Target (a bacterial DUF2190 family protein): MVLTENYDAEGKVGALILYKVAGGAHIYKGALVCLNGDGYAVGGSDTAGYKFIGVAYEEVDNSGGSDGEVSIRVLKTGSFLYPIESSQQSDLGASAYVKDDGEVALTTTNSILAGYICERPSASSVRVRIDNAVR

Starting design (a 118-residue nanobody): QVQLVESGGGLVQPGGSLRLSCVDSRSIISRYPMNWYRQAPGKERELVAALFRGGSTYYADSVKGRFTISRDNAKNTVYLQMRDLKPEDTAVYYCNLFYPGSTEGLPWGQGTQVTVSS

Predicted starting complex, target first:
């Protein structure tokens, strides 16, 4: 249908999105968050089929629950500091990949993009801008 | 919220050893990467050593083979064992917890002074 008058579409701010959490998962504030193959949020890891969805706004513990029993708010935009085992100044602008729920790497087996390096505070840390990596 | 306290500094002769301690009042040290930094007068703060959650480590080239970072989770303490100390190791040493996903770093503590001189 083509619009012929103004339409007040129900919008939500896209910076913070709620996701159902996988059963058995414990997601910590600041974690890299992925969707598993069933579409539930889990702490990030270098796991085939995982899709990066952002950074945990809060801690949520579903370790004793079933799939979707609780939900977590996930940040979809911003730049965040993460440990990296080694970085150089020339890594600014490079892709950073999910190594685990609290660490990034320049290379990983499954290449789950977490974002791009926008700051290098030290050889063991980078700031990752996630805006172009979140699904 | 996390309070980290550095200790173990002092005056030592070249070739000597010291062990620095970093105590975590909240018992979360095992969950996060921990770093040691140092700052000499008139110089920028530099990363000396890092300990990652999986047990892997990073050392600055200037200290490799001489310094060892380790953790005792039962005591909520991270150590920096320094051996074969040199005058250029003279600095204030700071520990810091790295919060993955933070937008800002933690405030720096007072540190512990290490002075290497004859």
């Amino acid at each position: 249908m083509v619009l012929t008058e103004n339409y007040d579409a129900e919008g939500k701010v896209g910076a913070l999105i709620l996701y159902k959490v996988a059963g058995g998962a414990h997601i910590y504030k600041g974690a890299l968050v992925c969707l598993n193959g069933d579409g539930y949020a889990v702490g990030g890891s270098d796991t085939a089929g995982y899709k990066f969805i952002g950074v945990a706004y809060e801690e949520v513990d579903n370790s004793g629950g079933s799939d979707g029993e609780v939900s977590i708010r996930v940040l979809k935009t911003g730049s965040f500091l993460y440990p990296i085992e080694s970085s150089q100044q020339s890594d600014l602008g490079a892709s950073a990949y999910v190594k685990d729920d609290g660490e990034v790497a320049l290379t990983t087996t499954n290449s789950i993009l977490a974002g791009y390096i926008c700051e290098r505070p030290s050889a063991s840390s980078v700031r990752v801008r996630i805006d172009n990596a979140v699904r | 919220q996390v309070q980290l306290v550095e200790s173990g500094g002092g005056l030592v002769q070249p070739g000597g050893s010291l062990r620095l301690s970093c105590v975590d009042s909240r018992s979360i040290i095992s969950r996060y990467p921990m770093n040691w930094y140092r700052q000499a007068p008139g110089k920028e703060r530099e990363l000396v050593a890092a300990l990652f959650r999986g047990g892997s480590t990073y050392y600055a080239d200037s200290v490799k083979g001489r310094f060892t970072i380790s953790r005792d989770n039962a005591k909520n303490t991270v150590y920096l064992q320094m051996r074969d100390l040199k005058p250029e190791d003279t600095a204030v040493y700071y520990c810091n917890l790295f919060y993955p996903g933070s937008t800002e770093g933690l405030p720096w503590g007072q540190g512990t002074q290490v002075t290497v001189s004859s």

The site centers on the target strand running from F80 to P83, the I84 and E85 that follow it, and the S122–S124 loop. The binder's CDR3 lies along the strand, CDR2 covers the area around target E85, and binder R53 forms salt bridges with target D100 and D101. Numbering is sequential along each chain and follows no antibody scheme.

All structures and effects here are computed, with none measured in an assay. Each step mutates the working design, meaning the best binder so far, and is compared with it.

Step 1 is Y58K in CDR2, where the tyrosine rests against target A123. Predicted binding goes down, and the mutation is dropped. The variant has no reliable modelled pose. An alanine offers only a methyl group to pack against, so a flexible, charged lysine probably makes a poorer neighbor than the ring.

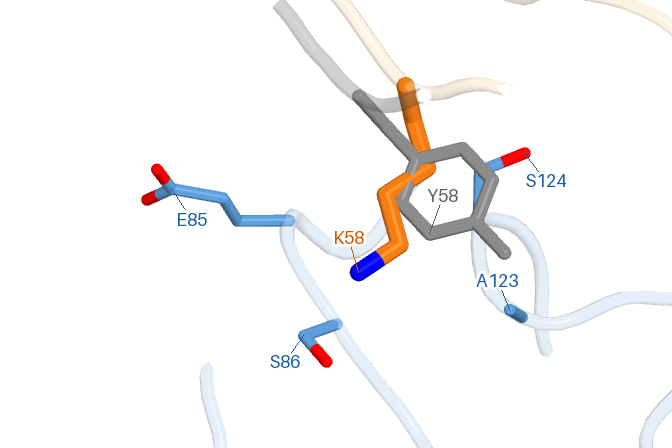
Y58K near target E85, A123 and S124, with the old side chain in gray, the new one in orange and target residues in blue. Throughout, dashed lines are the polar contacts of just the one model drawn; the text follows the consensus of the predictions, so the two can differ.

Step 2 is R31Y/T103D. In CDR1, R31 leans on target Y28; in CDR3, T103 packs against target F80 and makes a backbone hydrogen bond with target R127. In this variant the predicted hold on the target is weaker, and neither mutation is kept. The complex is too uncertain to read contacts from. Aspartate may be an awkward partner for a phenyl ring, but either change could be responsible.

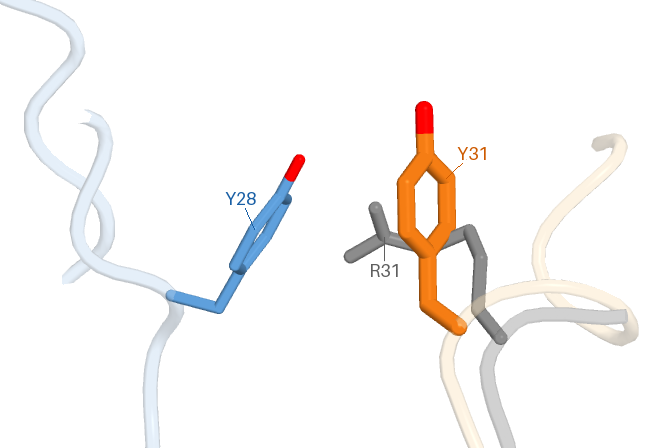
R31Y beside target Y28.

Step 3 is F52I in CDR2. The phenylalanine lies across target P83, I84, E85, E103 and S124. The variant is likely to bind much less avidly than the working design, so F52 stays. The model cannot place it with confidence. Isoleucine is also hydrophobic, but it is shorter and branches near the backbone, and it probably cannot cover the patch as a flat ring does.

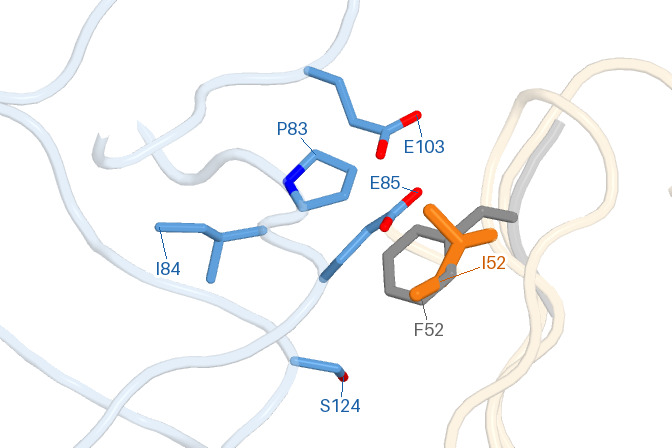
F52I laid onto the earlier design's pose, with target P83, I84, E85, E103 and S124.

Step 4 is G101Y in CDR3, where the glycine hydrogen-bonds to target L81, backbone to backbone. Computed binding falls sharply, and the glycine is retained. No dependable pose emerges. Main-chain pairing brings two chains very close, so there may be no room for a tyrosine, or the loop may need a backbone shape that glycine adopts more easily.

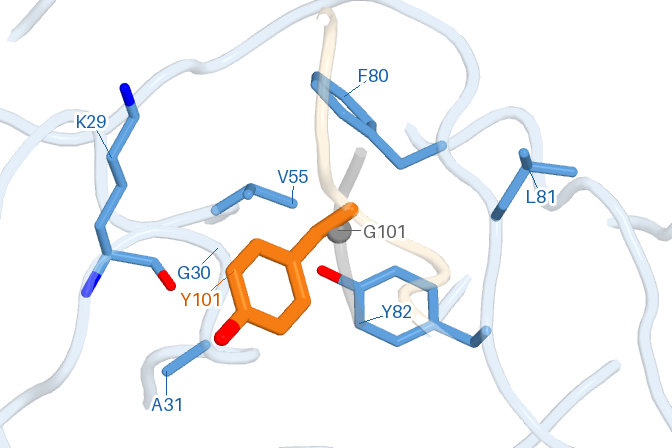
G101Y laid onto the earlier design's pose, with target K29, G30, F80, L81 and Y82.

Step 5 is F98L in CDR3. The ring touches target L81, Y82, P83 and S125. The modelled hold on the target is stronger, and F98L enters the working design. Leucine keeps L81, Y82 and P83 and gives up S125. The lost contact does not itself explain a gain, but a smaller hydrophobic side chain may sit more comfortably against this largely nonpolar stretch.

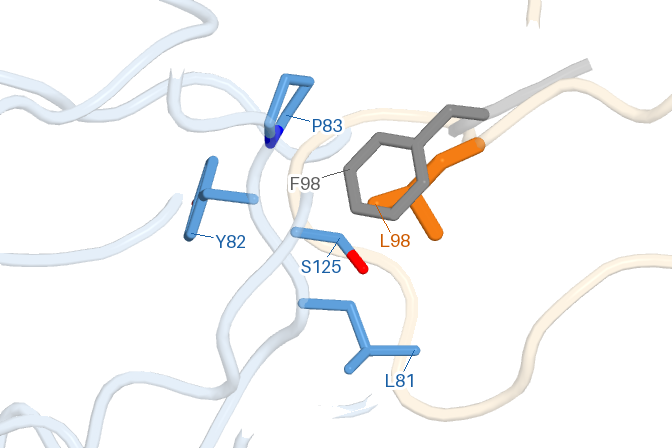
F98L with target L81, Y82, P83 and S125.

Step 6 is F52L/Y99E. At this point F52 packs against target P83, I84 and E85, while Y99 in CDR3 only grazes target L81. The pair is expected to bind far less avidly and is discarded. Its placement on the target is uncertain. Losing the ring at 52 is a plausible cause, given step 3, though the new charge at 99 could also contribute.

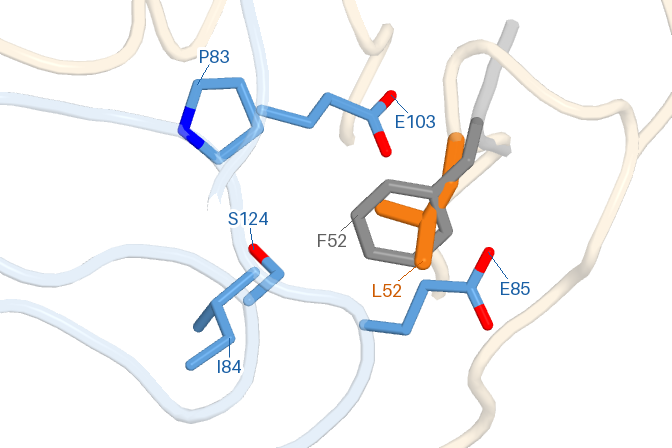
F52L laid onto the earlier design's pose, with target P83, I84, E85, E103 and S124.

Step 7 is T103S, at the threonine that touches target F80 and makes a backbone hydrogen bond with target R127. Predicted binding drops, so T103 remains. Serine preserves the hydrogen bond but loses the F80 contact. The two residues differ by a single methyl group, which suggests that this small piece of nonpolar packing matters.

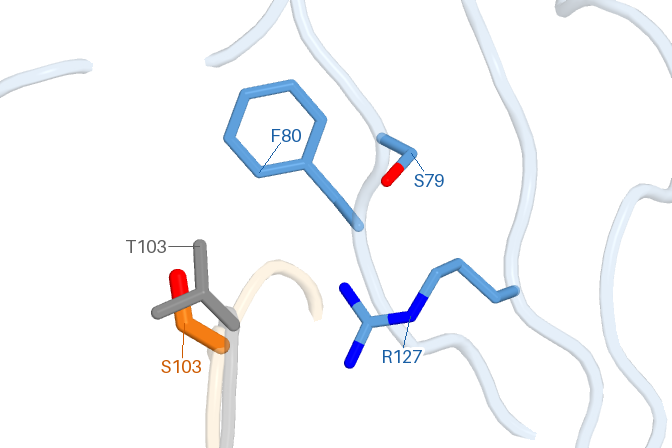
T103S with target S79, F80 and R127.

Step 8 is S102W in CDR3. Like its neighbor G101, the serine pairs its backbone with that of target L81. The predicted hold is much weaker, and the mutation is set aside. The model finds no convincing arrangement for the complex. A bulky indole probably does not fit where the loop runs so close to the target strand.

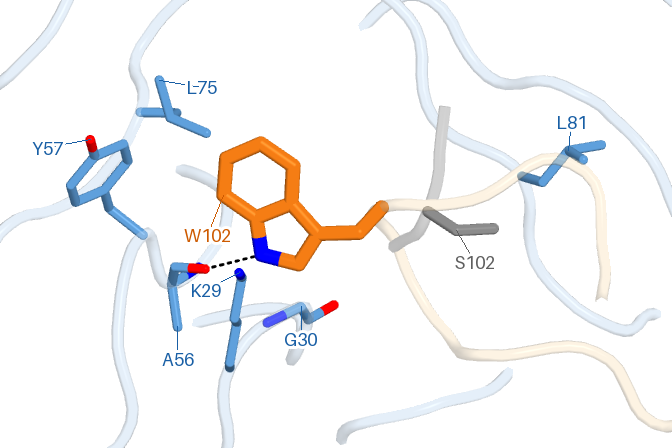
S102W with target K29, G30, Y57, L75 and L81.

Step 9 is F52E, replacing the ring that covers target P83, I84 and E85. This variant is likely to bind far less avidly, and the working design is unchanged. Its contacts cannot be assigned with confidence. Glutamate gives up the ring's packing surface and would bring a negative charge close to target E85 and E103, both plausible penalties.

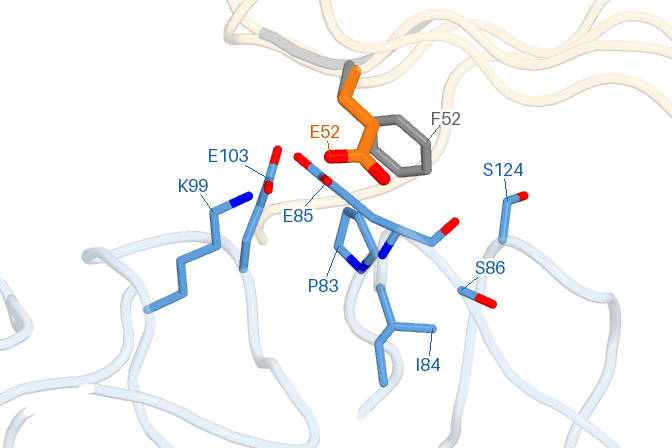
F52E laid onto the earlier design's pose, with target P83, I84, E85, K99 and E103.

Step 10 is F52Y, which adds a hydroxyl to the same ring over target P83, I84 and E85. Computed binding goes down steeply, and phenylalanine stays. There is no trustworthy pose, so aromatic character alone appears insufficient. The hydroxyl may crowd the target, or be buried without a hydrogen-bond partner.

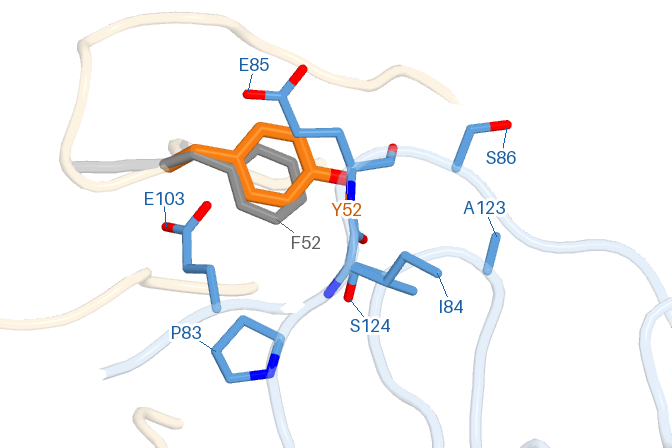
F52Y laid onto the earlier design's pose, with target P83, I84, E85, S86, E103 and S124.

Step 11 is P100S in CDR3, where the proline nestles against target Y82, P83 and G102. The modelled hold is far weaker, and the mutation is not kept. The binder's position becomes uncertain. Proline supplies a nonpolar ring and restricts the backbone just before the residues that pair with target L81, and serine probably replaces neither function.

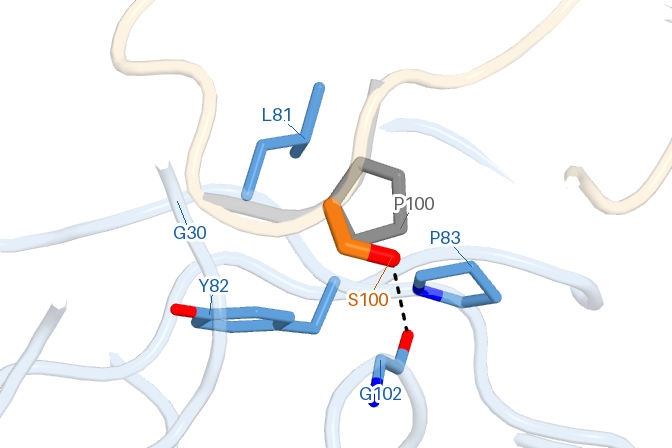
P100S with target L81, Y82, P83 and G102.

Step 12 is P33S in CDR1. This proline lies against target P83. The variant is predicted to bind more avidly and becomes the working design, alongside F98L. Serine still touches P83, while binder P100 loses its own contact with that residue. These contacts do not account for the improvement; one possibility is that removing proline lets the CDR1 backbone settle more favorably.

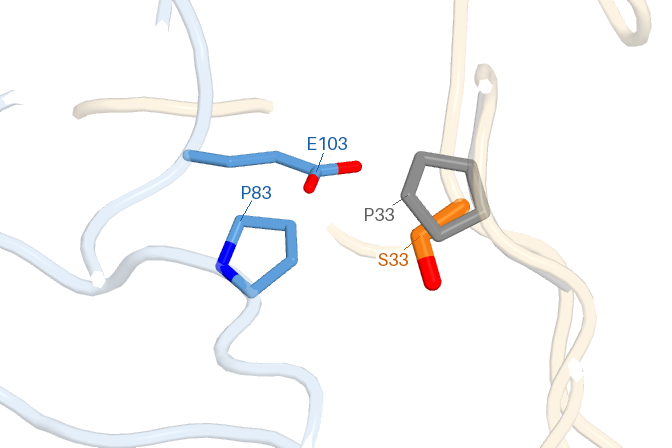
P33S with target P83 and E103.

Step 13 is S33M/N35D, both in CDR1. In the working design, S33 touches target P83 and N35 hydrogen-bonds to target S124. Predicted binding goes up, and both mutations are carried forward. Methionine reaches S124 as well as P83, while D35 only brushes S124 in this model. The longer side chain may fill space between the target's strand and loop, but neither mutation is tried alone, so the gain belongs to the pair.

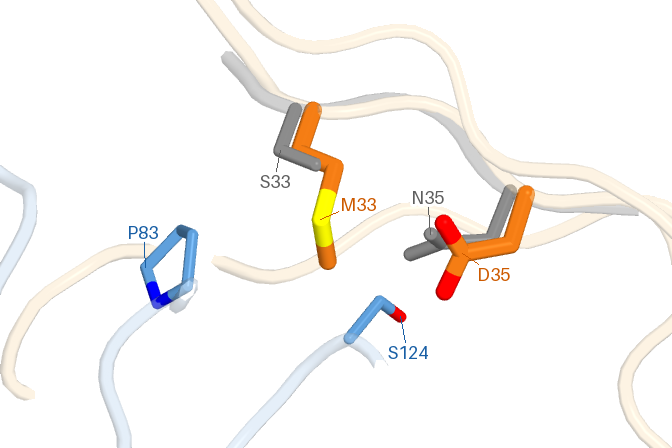
S33M/N35D with target P83 and S124.

Step 14 is F52Y/L98H. F52 now contacts target P83, I84, E85 and S124, and L98 contacts target L81, Y82 and P83. The computed hold is much weaker, and both mutations are dropped. No reliable pose is found. F52Y alone carries a large predicted loss in step 10 and may suffice here, so little can be concluded about histidine at 98.

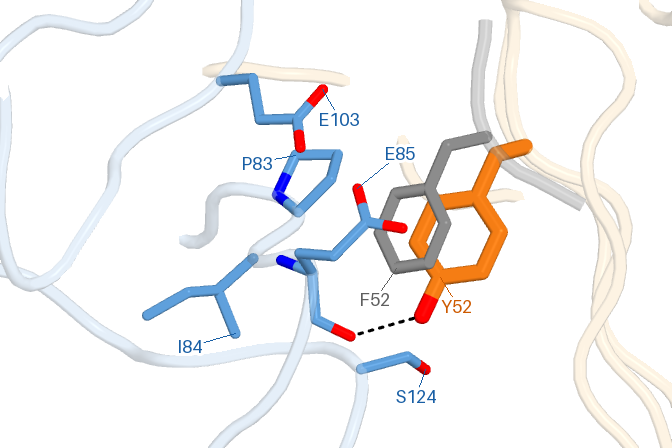
F52Y with target P83, I84, E85, E103 and S124.

Step 15 is S102N, at the serine whose backbone pairs with target L81. The variant is expected to bind much less avidly, so S102 stays. Asparagine keeps that hydrogen bond, and the contacts leave the loss unexplained. Taken with S102W, the result suggests that this position has little tolerance for side chains larger than serine.

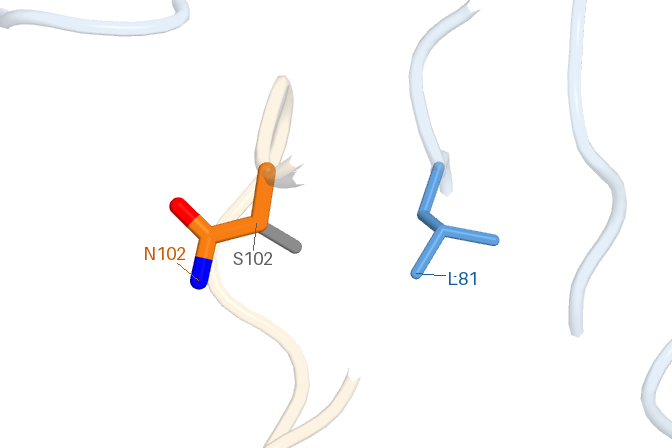
S102N beside target L81.

Step 16 is Y58L, at the CDR2 tyrosine that rests on target A123. Modelled binding rises, and Y58L joins the working design. Leucine keeps the A123 contact and adds one with target S124. A compact nonpolar side chain seems to fit this loop better than either the broad tyrosine or the charged lysine of step 1.

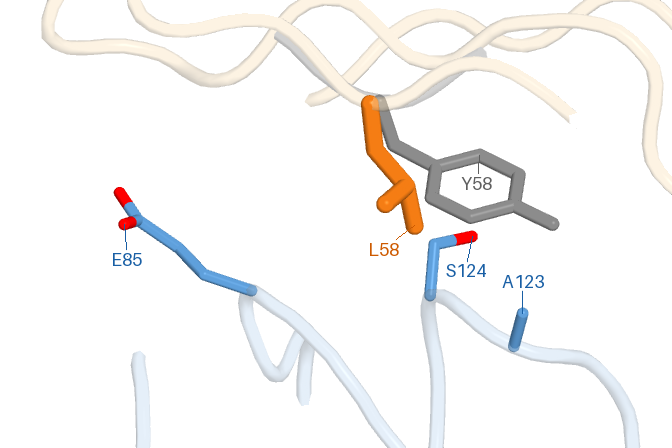
Y58L with target E85, A123 and S124.

Step 17 is L98I, where the leucine packs against target L81, Y82 and P83. The predicted hold is weaker, and leucine is retained. Isoleucine keeps L81 and P83 but trades Y82 for S125. The two side chains are the same size, so the position of the branch probably decides the fit. Both phenylalanine and isoleucine touch S125, and both fare worse than leucine.

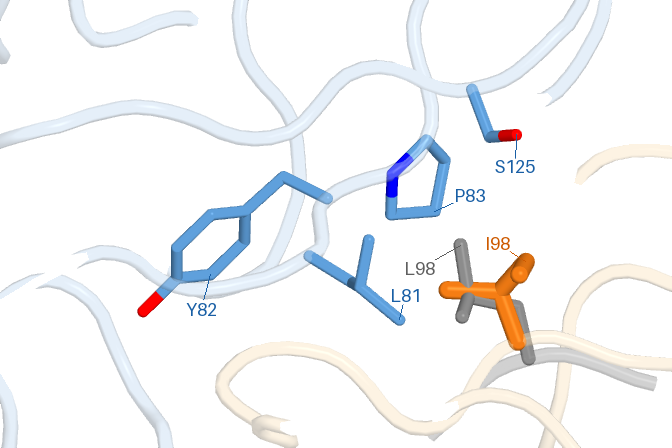
L98I with target L81, Y82, P83 and S125.

The best design overall is the one from step 16, which differs from the start by P33M/N35D/Y58L/F98L. It is predicted to bind far better than the starting nanobody, with a confidently modelled interface.

Final design: QVQLVESGGGLVQPGGSLRLSCVDSRSIISRYMMDWYRQAPGKERELVAALFRGGSTLYADSVKGRFTISRDNAKNTVYLQMRDLKPEDTAVYYCNLLYPGSTEGLPWGQGTQVTVSS

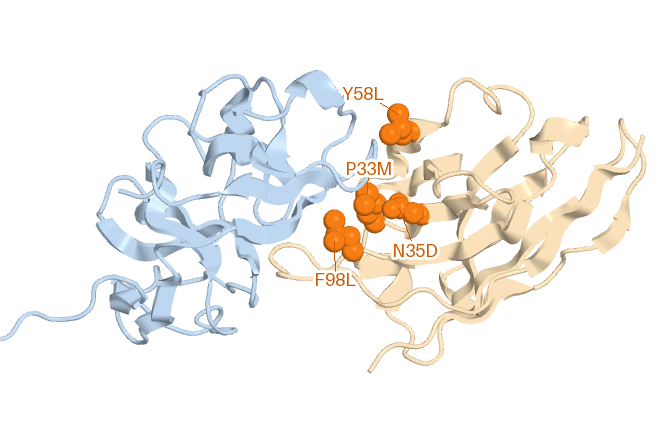
The final complex, with the target in pale blue, the binder in pale orange and side chains that differ from the start as orange spheres.

The predictions favor a binder whose CDR3 fits closely along the target's F80–P83 strand. That means leucine at 98 against target L81, Y82 and P83, and proline at 100 against target Y82, P83 and G102. It also means the small G101 and S102, whose backbones pair with target L81, and threonine at 103 to reach target F80. Beside these, phenylalanine at 52 covers target P83, I84, E85 and S124, and no replacement tried comes close.

Toward the target's S122–S124 loop, the predictions favor leucine at 58 and the combination of M33 and D35. In the final model, M33 spans target P83 and S124, and D35 hydrogen-bonds to target S124. Other binder contacts appear in that model but are never tested by mutation: R53 forms salt bridges with target D100 and D101, S56 hydrogen-bonds to target E85, and the framework residues Y37 and L47 meet target S122 and A123, respectively.

The predictions argue against added bulk at 101 or 102, serine at 100 or 103, lysine at 58, and swapping out the phenylalanine at 52. Even conservative changes such as F52Y, T103S and L98I lower predicted binding, so this site appears to need the right side-chain shape as well as the right chemistry.